Scientist: The target is a bacterial cyclase.

Target sequence: MDLCIVVHIKSTYDSWKAIFDKDPGGRNSFVDESRTRVGKVDDNMAMVQLFDVDMQKMAMMMNDPNSPVKAIMEEHVLKQEIYTITKMAPPGS

Starting binder: EFSFFELLRRYKNVILELYGDGEVVDAEPLPGFGTEDPSPEVRAFFRMLRRQRRRIRSLLRYLRSQ

Backbone model:
């Protein structure tokens, strides 16, 4: 499953991005990390694209009480929105 | 409520980085992952991206040339 996650950042984009890049939740084990992309909307908002997501493993990581991700989310993230994405063909070119 | 130019201006960097030539996506909210309700502005952005991608490409090409 391919996802776009809209991250509403309560700290700053650069501080959040530095932690995101360290992959503290181990997302490389349940997404195709070679295709992961991050776009900056502003200092308080980013869009993350994840590809070939194993939804069960992602849910297990989000529910893991031993994961550092929960504390990081509480410090840096106000909220997230998740969208499924499907790549569209370019209009008739 | 959300004008094309306001959305383009706010999301310009994301459009350039993630939605360059040929990488337009159809995005649907995925409820029930402990996520917040979809914001109206983000939904409007994805709707604009889907519906006006030729116009967006033309404007981005122009803006990149400046």
């Amino acid at each position: 499953m391919d996802l776009c996650i809209v991250v509403h950042i309560k700290s700053t984009y650069d501080s959040w991005k530095a932690i995101f890049d360290k992959d503290p939740g181990g997302r490389n084990s349940f997404v195709d990390e070679s295709r992961t992309r991050v776009g900056k909307v502003d200092d308080n908002m980013a869009m993350v694209q994840l590809f070939d997501v194993d939804m069960q493993k992602m849910a297990m990581m989000m529910n893991d009480p031993n994961s550092p991700v929960k504390a990081i989310m509480e410090e840096h993230v106000l909220k997230q929105e998740i969208y499924t994405i499907t790549k569209m063909a370019p209009p008739g070119s | 409520e959300f004008s094309f130019f306001e959305l383009l201006r706010r999301y310009k960097n994301v459009i350039l980085e993630l939605y360059g030539d040929g990488e337009v996506v159809d995005a649907e909210p995925l409820p029930g992952f402990g996520t917040e309700d979809p914001s109206p502005e983000v939904r409007a952005f994805f709707r604009m991206l889907r519906r006006q991608r030729r116009r967006i490409r033309s404007l981005l090409r122009y803006l990149r040339s400046q």

All structures and binding outcomes here are computed predictions, with nothing measured.

The first trial changes binder Val25 to Thr. What happens?

Colleague: Val25, on the binder's strand, rests against target Ile85 and Thr86. Predicted binding is essentially unchanged, so the parent stays. Threonine keeps both contacts, probably because its branched shape resembles valine's.

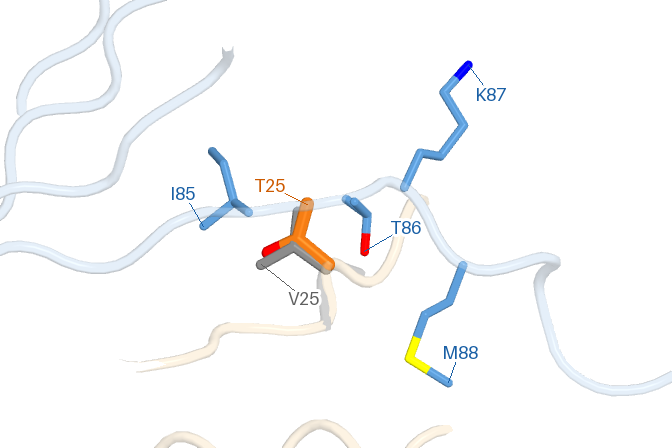
Val25 to Thr, with the old side chain gray, the new one orange, and target Ile85, Thr86, Lys87 and Met88 blue. Dashes in these pictures mark polar contacts in a single prediction; the text counts only contacts that most of the models share.

Scientist: What about Asp37 to Glu?

Colleague: This loop aspartate only grazes target Glu81. The variant is predicted to bind better and becomes the parent. Glu37 has no lasting target contact, and although binder Leu18 gains one with target Val38, the contacts offer no clear explanation.

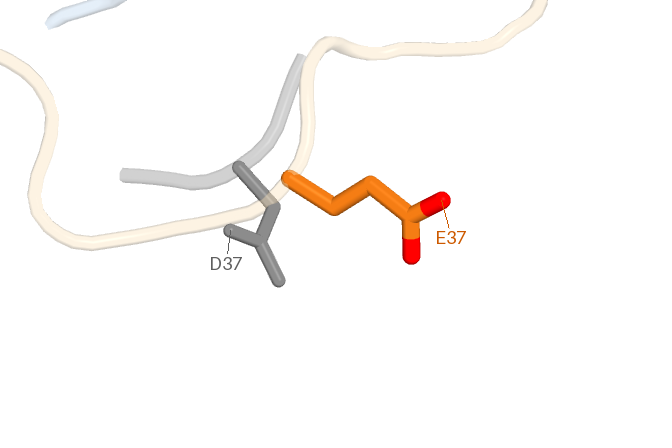
Asp37 to Glu, with no target residue close enough to draw.

Scientist: And Phe33 to Ile with Arg53 to His?

Colleague: Phe33, in a loop, nestles against target Met55, Met58, Ala59 and Ile82, while Arg53, in the second helix, meets target Met88 and Pro91. Predicted binding is worse, and both substitutions are dropped. Of those target partners, Ile33 retains only Ile82 and His53 only Pro91. The shorter side chains probably cover less hydrophobic surface, though either could be responsible.

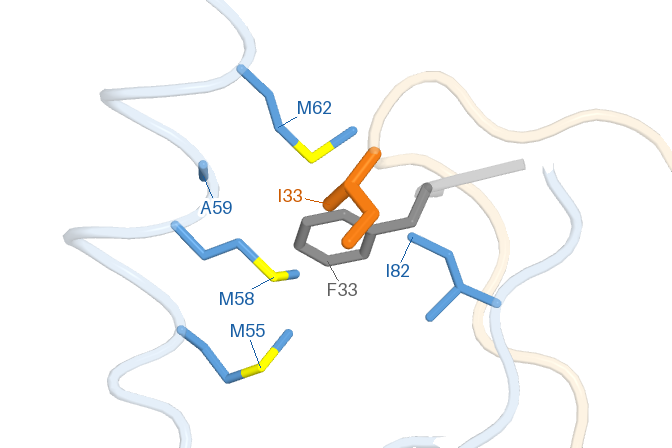
Phe33 to Ile, with target Met55, Met58, Ala59, Met62 and Ile82.

Scientist: How do Glu28 to Leu and Ser39 to Val fare?

Colleague: Glu28, on the strand, makes backbone hydrogen bonds to target Thr84, and loop residue Ser39 makes one to target Glu81. This pair is expected to bind worse, so the parent stands. Those bonds survive and Val39 leans on target Glu81, but binder Tyr19 loses its hydrogen bond to target Gln49. Greasy side chains may suit these polar surroundings poorly.

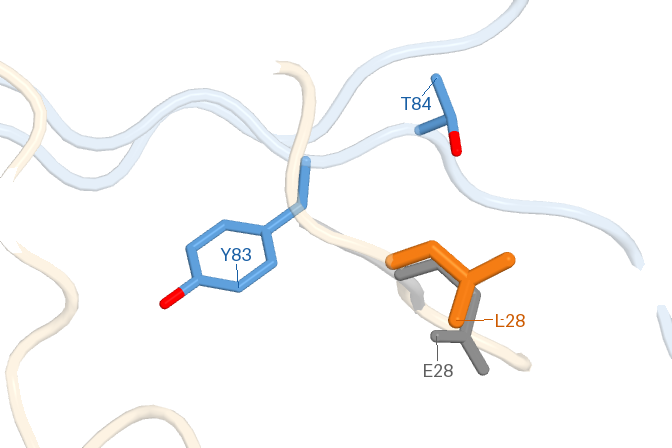
Glu28 to Leu, beside target Tyr83 and Thr84.

Scientist: What does Ile56 to Phe do?

Colleague: Ile56, in the third helix, has no regular partner on the target. Computed binding stays level, and the substitution is set aside. Phenylalanine finds no partner either, which may be why.

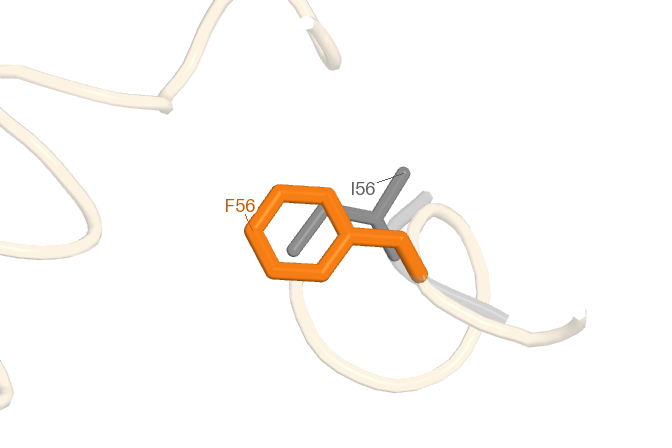
Ile56 to Phe, with no target residue in range.

Scientist: Suppose we change Ala27 to Val and Pro38 to Ala?

Colleague: Both touch target Tyr83, from the strand and a loop respectively. The prediction is about the same, so neither is kept. Both replacements still reach that ring, suggesting it accepts various small nonpolar neighbours.

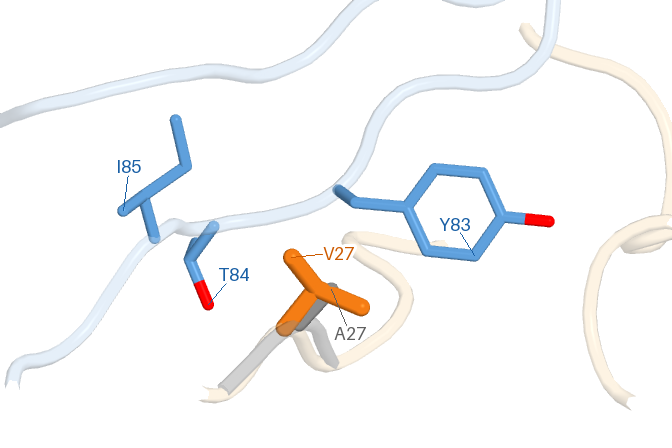
Ala27 to Val, alongside target Tyr83, Thr84 and Ile85.

Scientist: What of Asn13 to Trp with Arg54 to Phe?

Colleague: Asn13, in the first helix, brushes target Lys40, and loop residue Arg54 lies against target Pro91. Modelled binding hardly moves, leaving the parent in place. The aromatic rings merely reproduce those contacts, so their bulk apparently adds little.

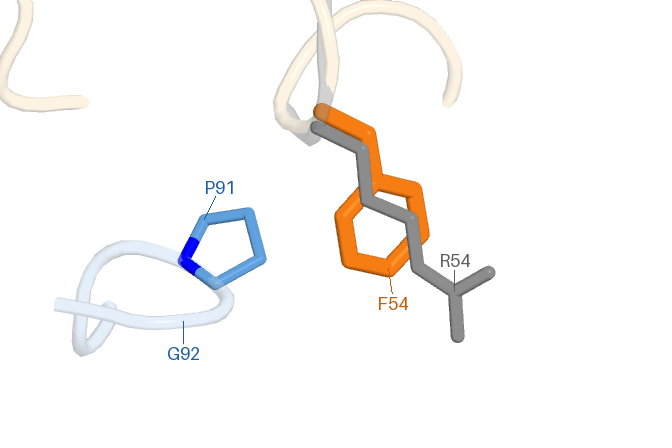
Arg54 to Phe, near target Pro91 and Gly92.

Scientist: And Asp21 to Tyr plus Glu23 to Val?

Colleague: These loop residues form salt bridges with target Arg37 and Lys87, respectively. The variant is predicted to bind worse and is discarded. Tyr21 has no stable contact, while Val23 touches target Lys87 without pairing with its charge. Losing the bridges is a likely cause, though their separate contributions are unknown.

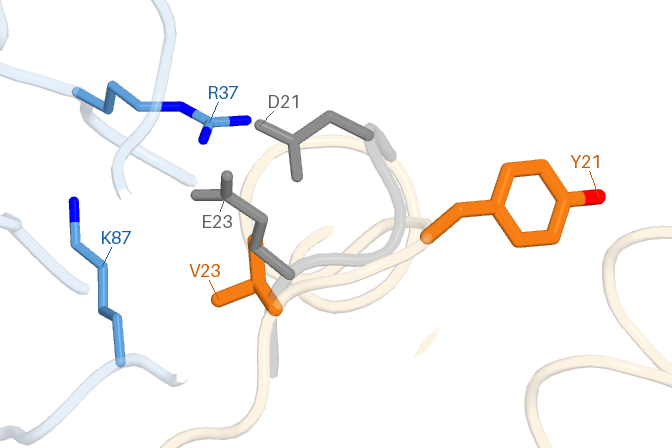
Asp21 to Tyr and Glu23 to Val, with target Arg37 and Lys87.

Scientist: What comes of Glu6 to Arg?

Colleague: Glu6, in the first helix, makes no sustained target contact. Binding is predicted to be similar, so the parent remains. Arg6 makes none either, and the reversed charge is probably too remote to matter.

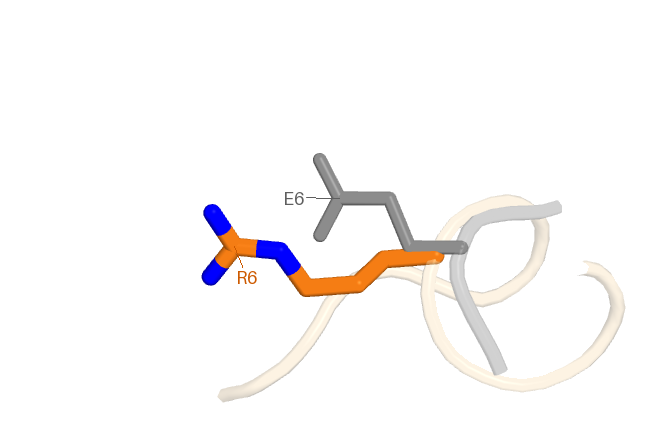
Glu6 to Arg, with no target residue near enough to show.

Scientist: How about Val25 to Thr and Ile56 to Phe together?

Colleague: In the parent, Val25 touches target Ile85 and Thr86, and Ile56 lies off the interface. Predicted binding is better, and both are carried forward. Thr25 keeps only target Thr86, and Phe56 still has no partner. Each was neutral alone, and the contacts don't explain the combined gain.

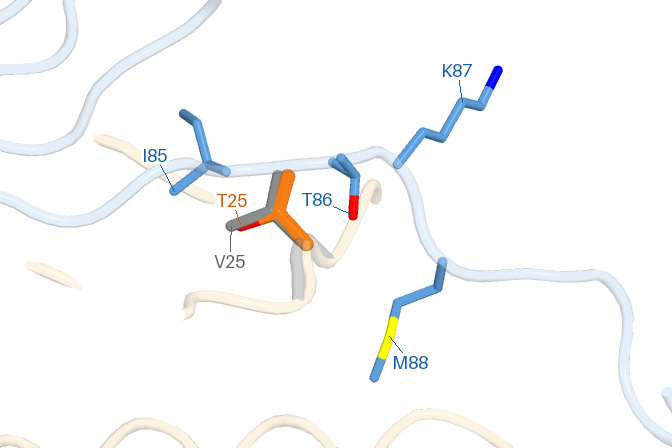
Val25 to Thr, beside target Ile85, Thr86, Lys87 and Met88.

Scientist: What follows from Leu30 to Arg with Arg53 to Lys?

Colleague: Leu30, just past the strand, touches target Ile82 and Thr84 and bonds to the former's backbone. Arg53 meets target Met88. The computed result is comparable to the parent, which stays. Both replacements preserve those contacts, perhaps explaining the tolerance, and Arg30 also reaches target Met1 and Met55.

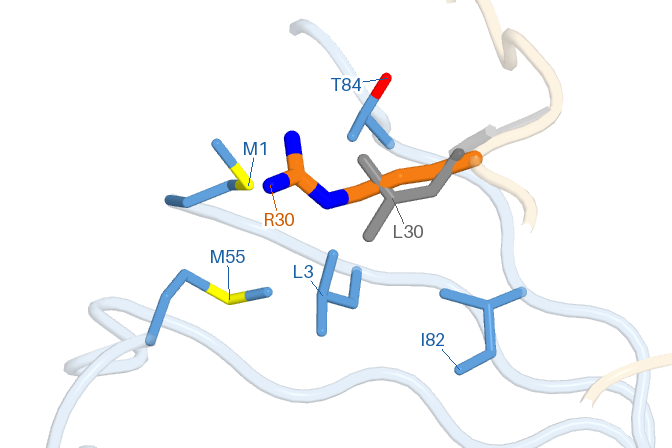
Leu30 to Arg, among target Met1, Leu3, Met55, Ile82 and Thr84.

Scientist: And Ala27 to Lys with Arg54 to Val?

Colleague: Ala27 sits against target Tyr83, and Arg54 against target Pro91. Worse binding is predicted, so neither is adopted. Lys27 adds target Ile85, but Val54 scarcely reaches the proline, and binder Glu17 loses its hydrogen bond to the backbone of target Lys40. A charge beside hydrophobic residues could be costly, as could the lost contacts.

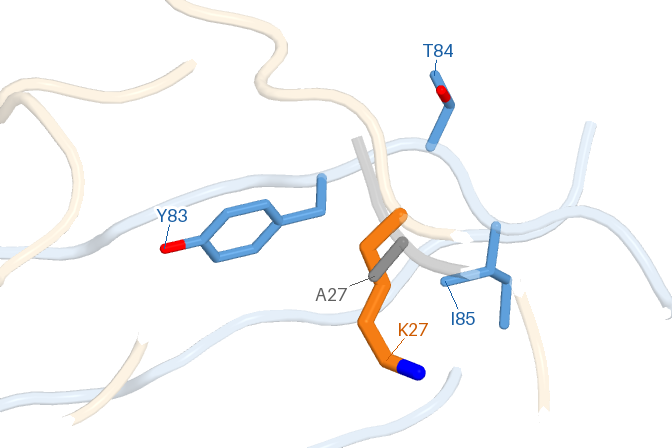
Ala27 to Lys, with target Tyr83, Thr84 and Ile85.

Scientist: What happens with Arg43 to Leu and Phe46 to Val?

Colleague: From the second helix, Arg43 skims target Tyr83 and Phe46 presses against it. Predicted binding holds steady, and the parent is retained. Leu43 still skims the ring, while Val46 leaves it and just grazes target Met88. That aromatic contact seems dispensable, at least alongside Leu43.

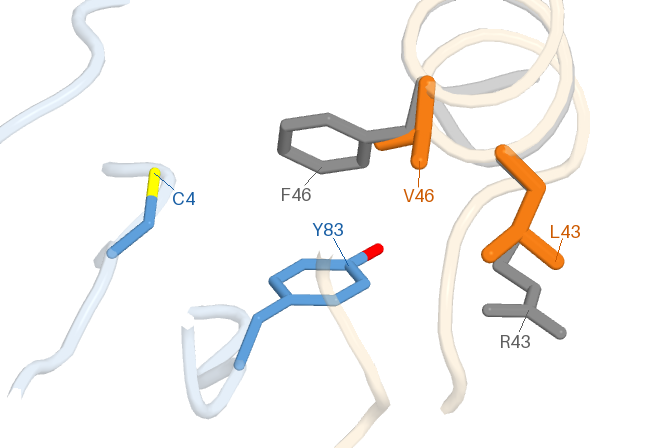
Arg43 to Leu and Phe46 to Val, near target Cys4 and Tyr83.

Scientist: How does Asp26 to Pro with Ser39 to Asn turn out?

Colleague: Asp26, on the strand, pairs backbone to backbone with target Thr86 and touches target Met88. Ser39 bonds to target Glu81. This variant is predicted to bind far worse and is dropped. Asn39 keeps its bond and adds contact with target His8, but Pro26 loses both partners, only brushing target Thr84. Proline lacks an amide hydrogen and probably disrupts strand pairing, though Asn39 may contribute.

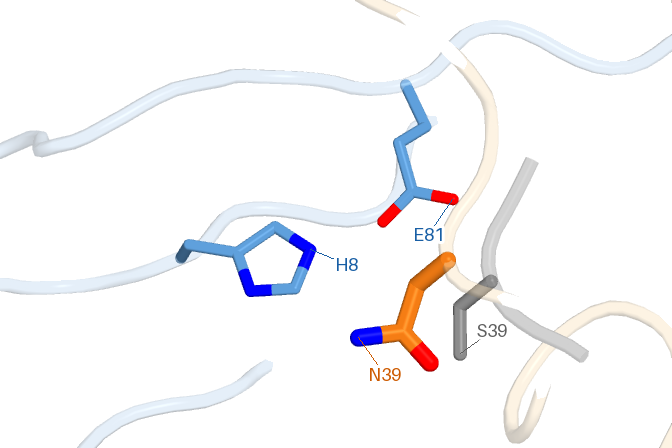
Ser39 to Asn, with target His8 and Glu81.

Scientist: And Arg10 to Lys with Asp26 to Pro?

Colleague: Arg10, in the first helix, touches target Val41 and forms a salt bridge with target Asp42. Asp26 holds target Thr86 and Met88. Modelled binding is worse, so the parent continues. Lys10 keeps the valine contact but loses the bridge, and Pro26 again forfeits its backbone bond. That adds to the suspicion about proline without isolating it.

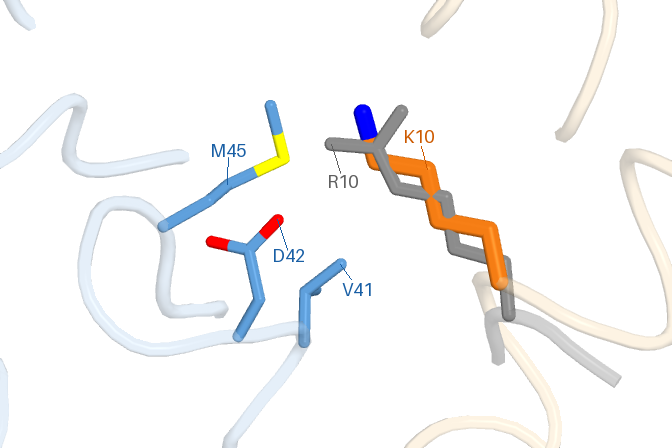
Arg10 to Lys, beside target Val41, Asp42 and Met45.

Scientist: What about Phe5 to Glu with Arg43 to Leu?

Colleague: Phe5, in the first helix, has no persistent target contact, and Arg43 lightly touches target Tyr83. The pair is predicted to bind better, and both are kept. Neither position changes its contacts. Elsewhere, binder Ser39 gains a hydrogen bond to target Glu81 and binder Phe46 reaches target Met47, while binder Glu17 loses its bond to target Lys40. The benefit may be indirect, and neither substitution can take sole credit.

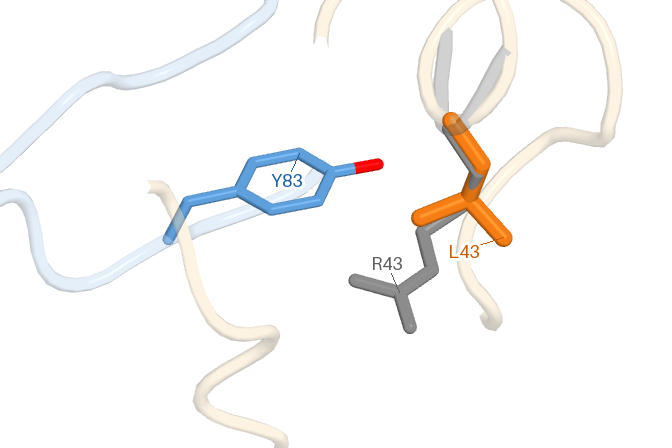
Arg43 to Leu, next to target Tyr83.

Scientist: Which design is best overall?

Colleague: The one combining Phe5 to Glu, Val25 to Thr, Asp37 to Glu, Arg43 to Leu and Ile56 to Phe. It is predicted to bind far better than the start, with a confidently modelled interface.

Its sequence: EFSFEELLRRYKNVILELYGDGEVTDAEPLPGFGTEEPSPEVLAFFRMLRRQRRRFRSLLRYLRSQ

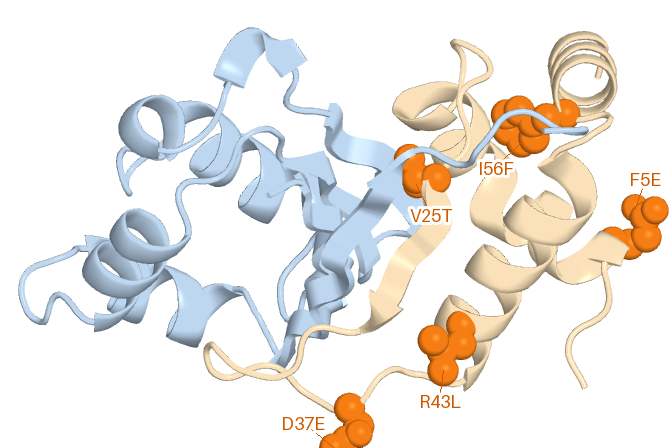
The final complex, with the target pale blue, the binder pale orange and the substituted side chains as orange spheres.

Scientist: So what does this target want from a binder?

Colleague: The predictions favor an extended backbone at binder positions 24, 26, 28 and 30, pairing with target Met88, Thr86, Thr84 and Ile82. Hydrophobic side chains flank it: binder Tyr11, Val14 and Leu18 cover the patch around target Met47, Phe33 meets target Met55, Ala59 and Met62, and small nonpolar residues at 27 and 38 adjoin target Tyr83. Binder Arg10, Asp21 and Glu23 complement the charges of target Asp42, Arg37 and Lys87.

The predicted gains come from positions with little direct contact, leaving that core intact. The predictions disfavor proline in the strand at 26, removing the salt bridges, shrinking Phe33, lysine at 27, and greasy residues at 28 and 39, although each warning rests on paired substitutions.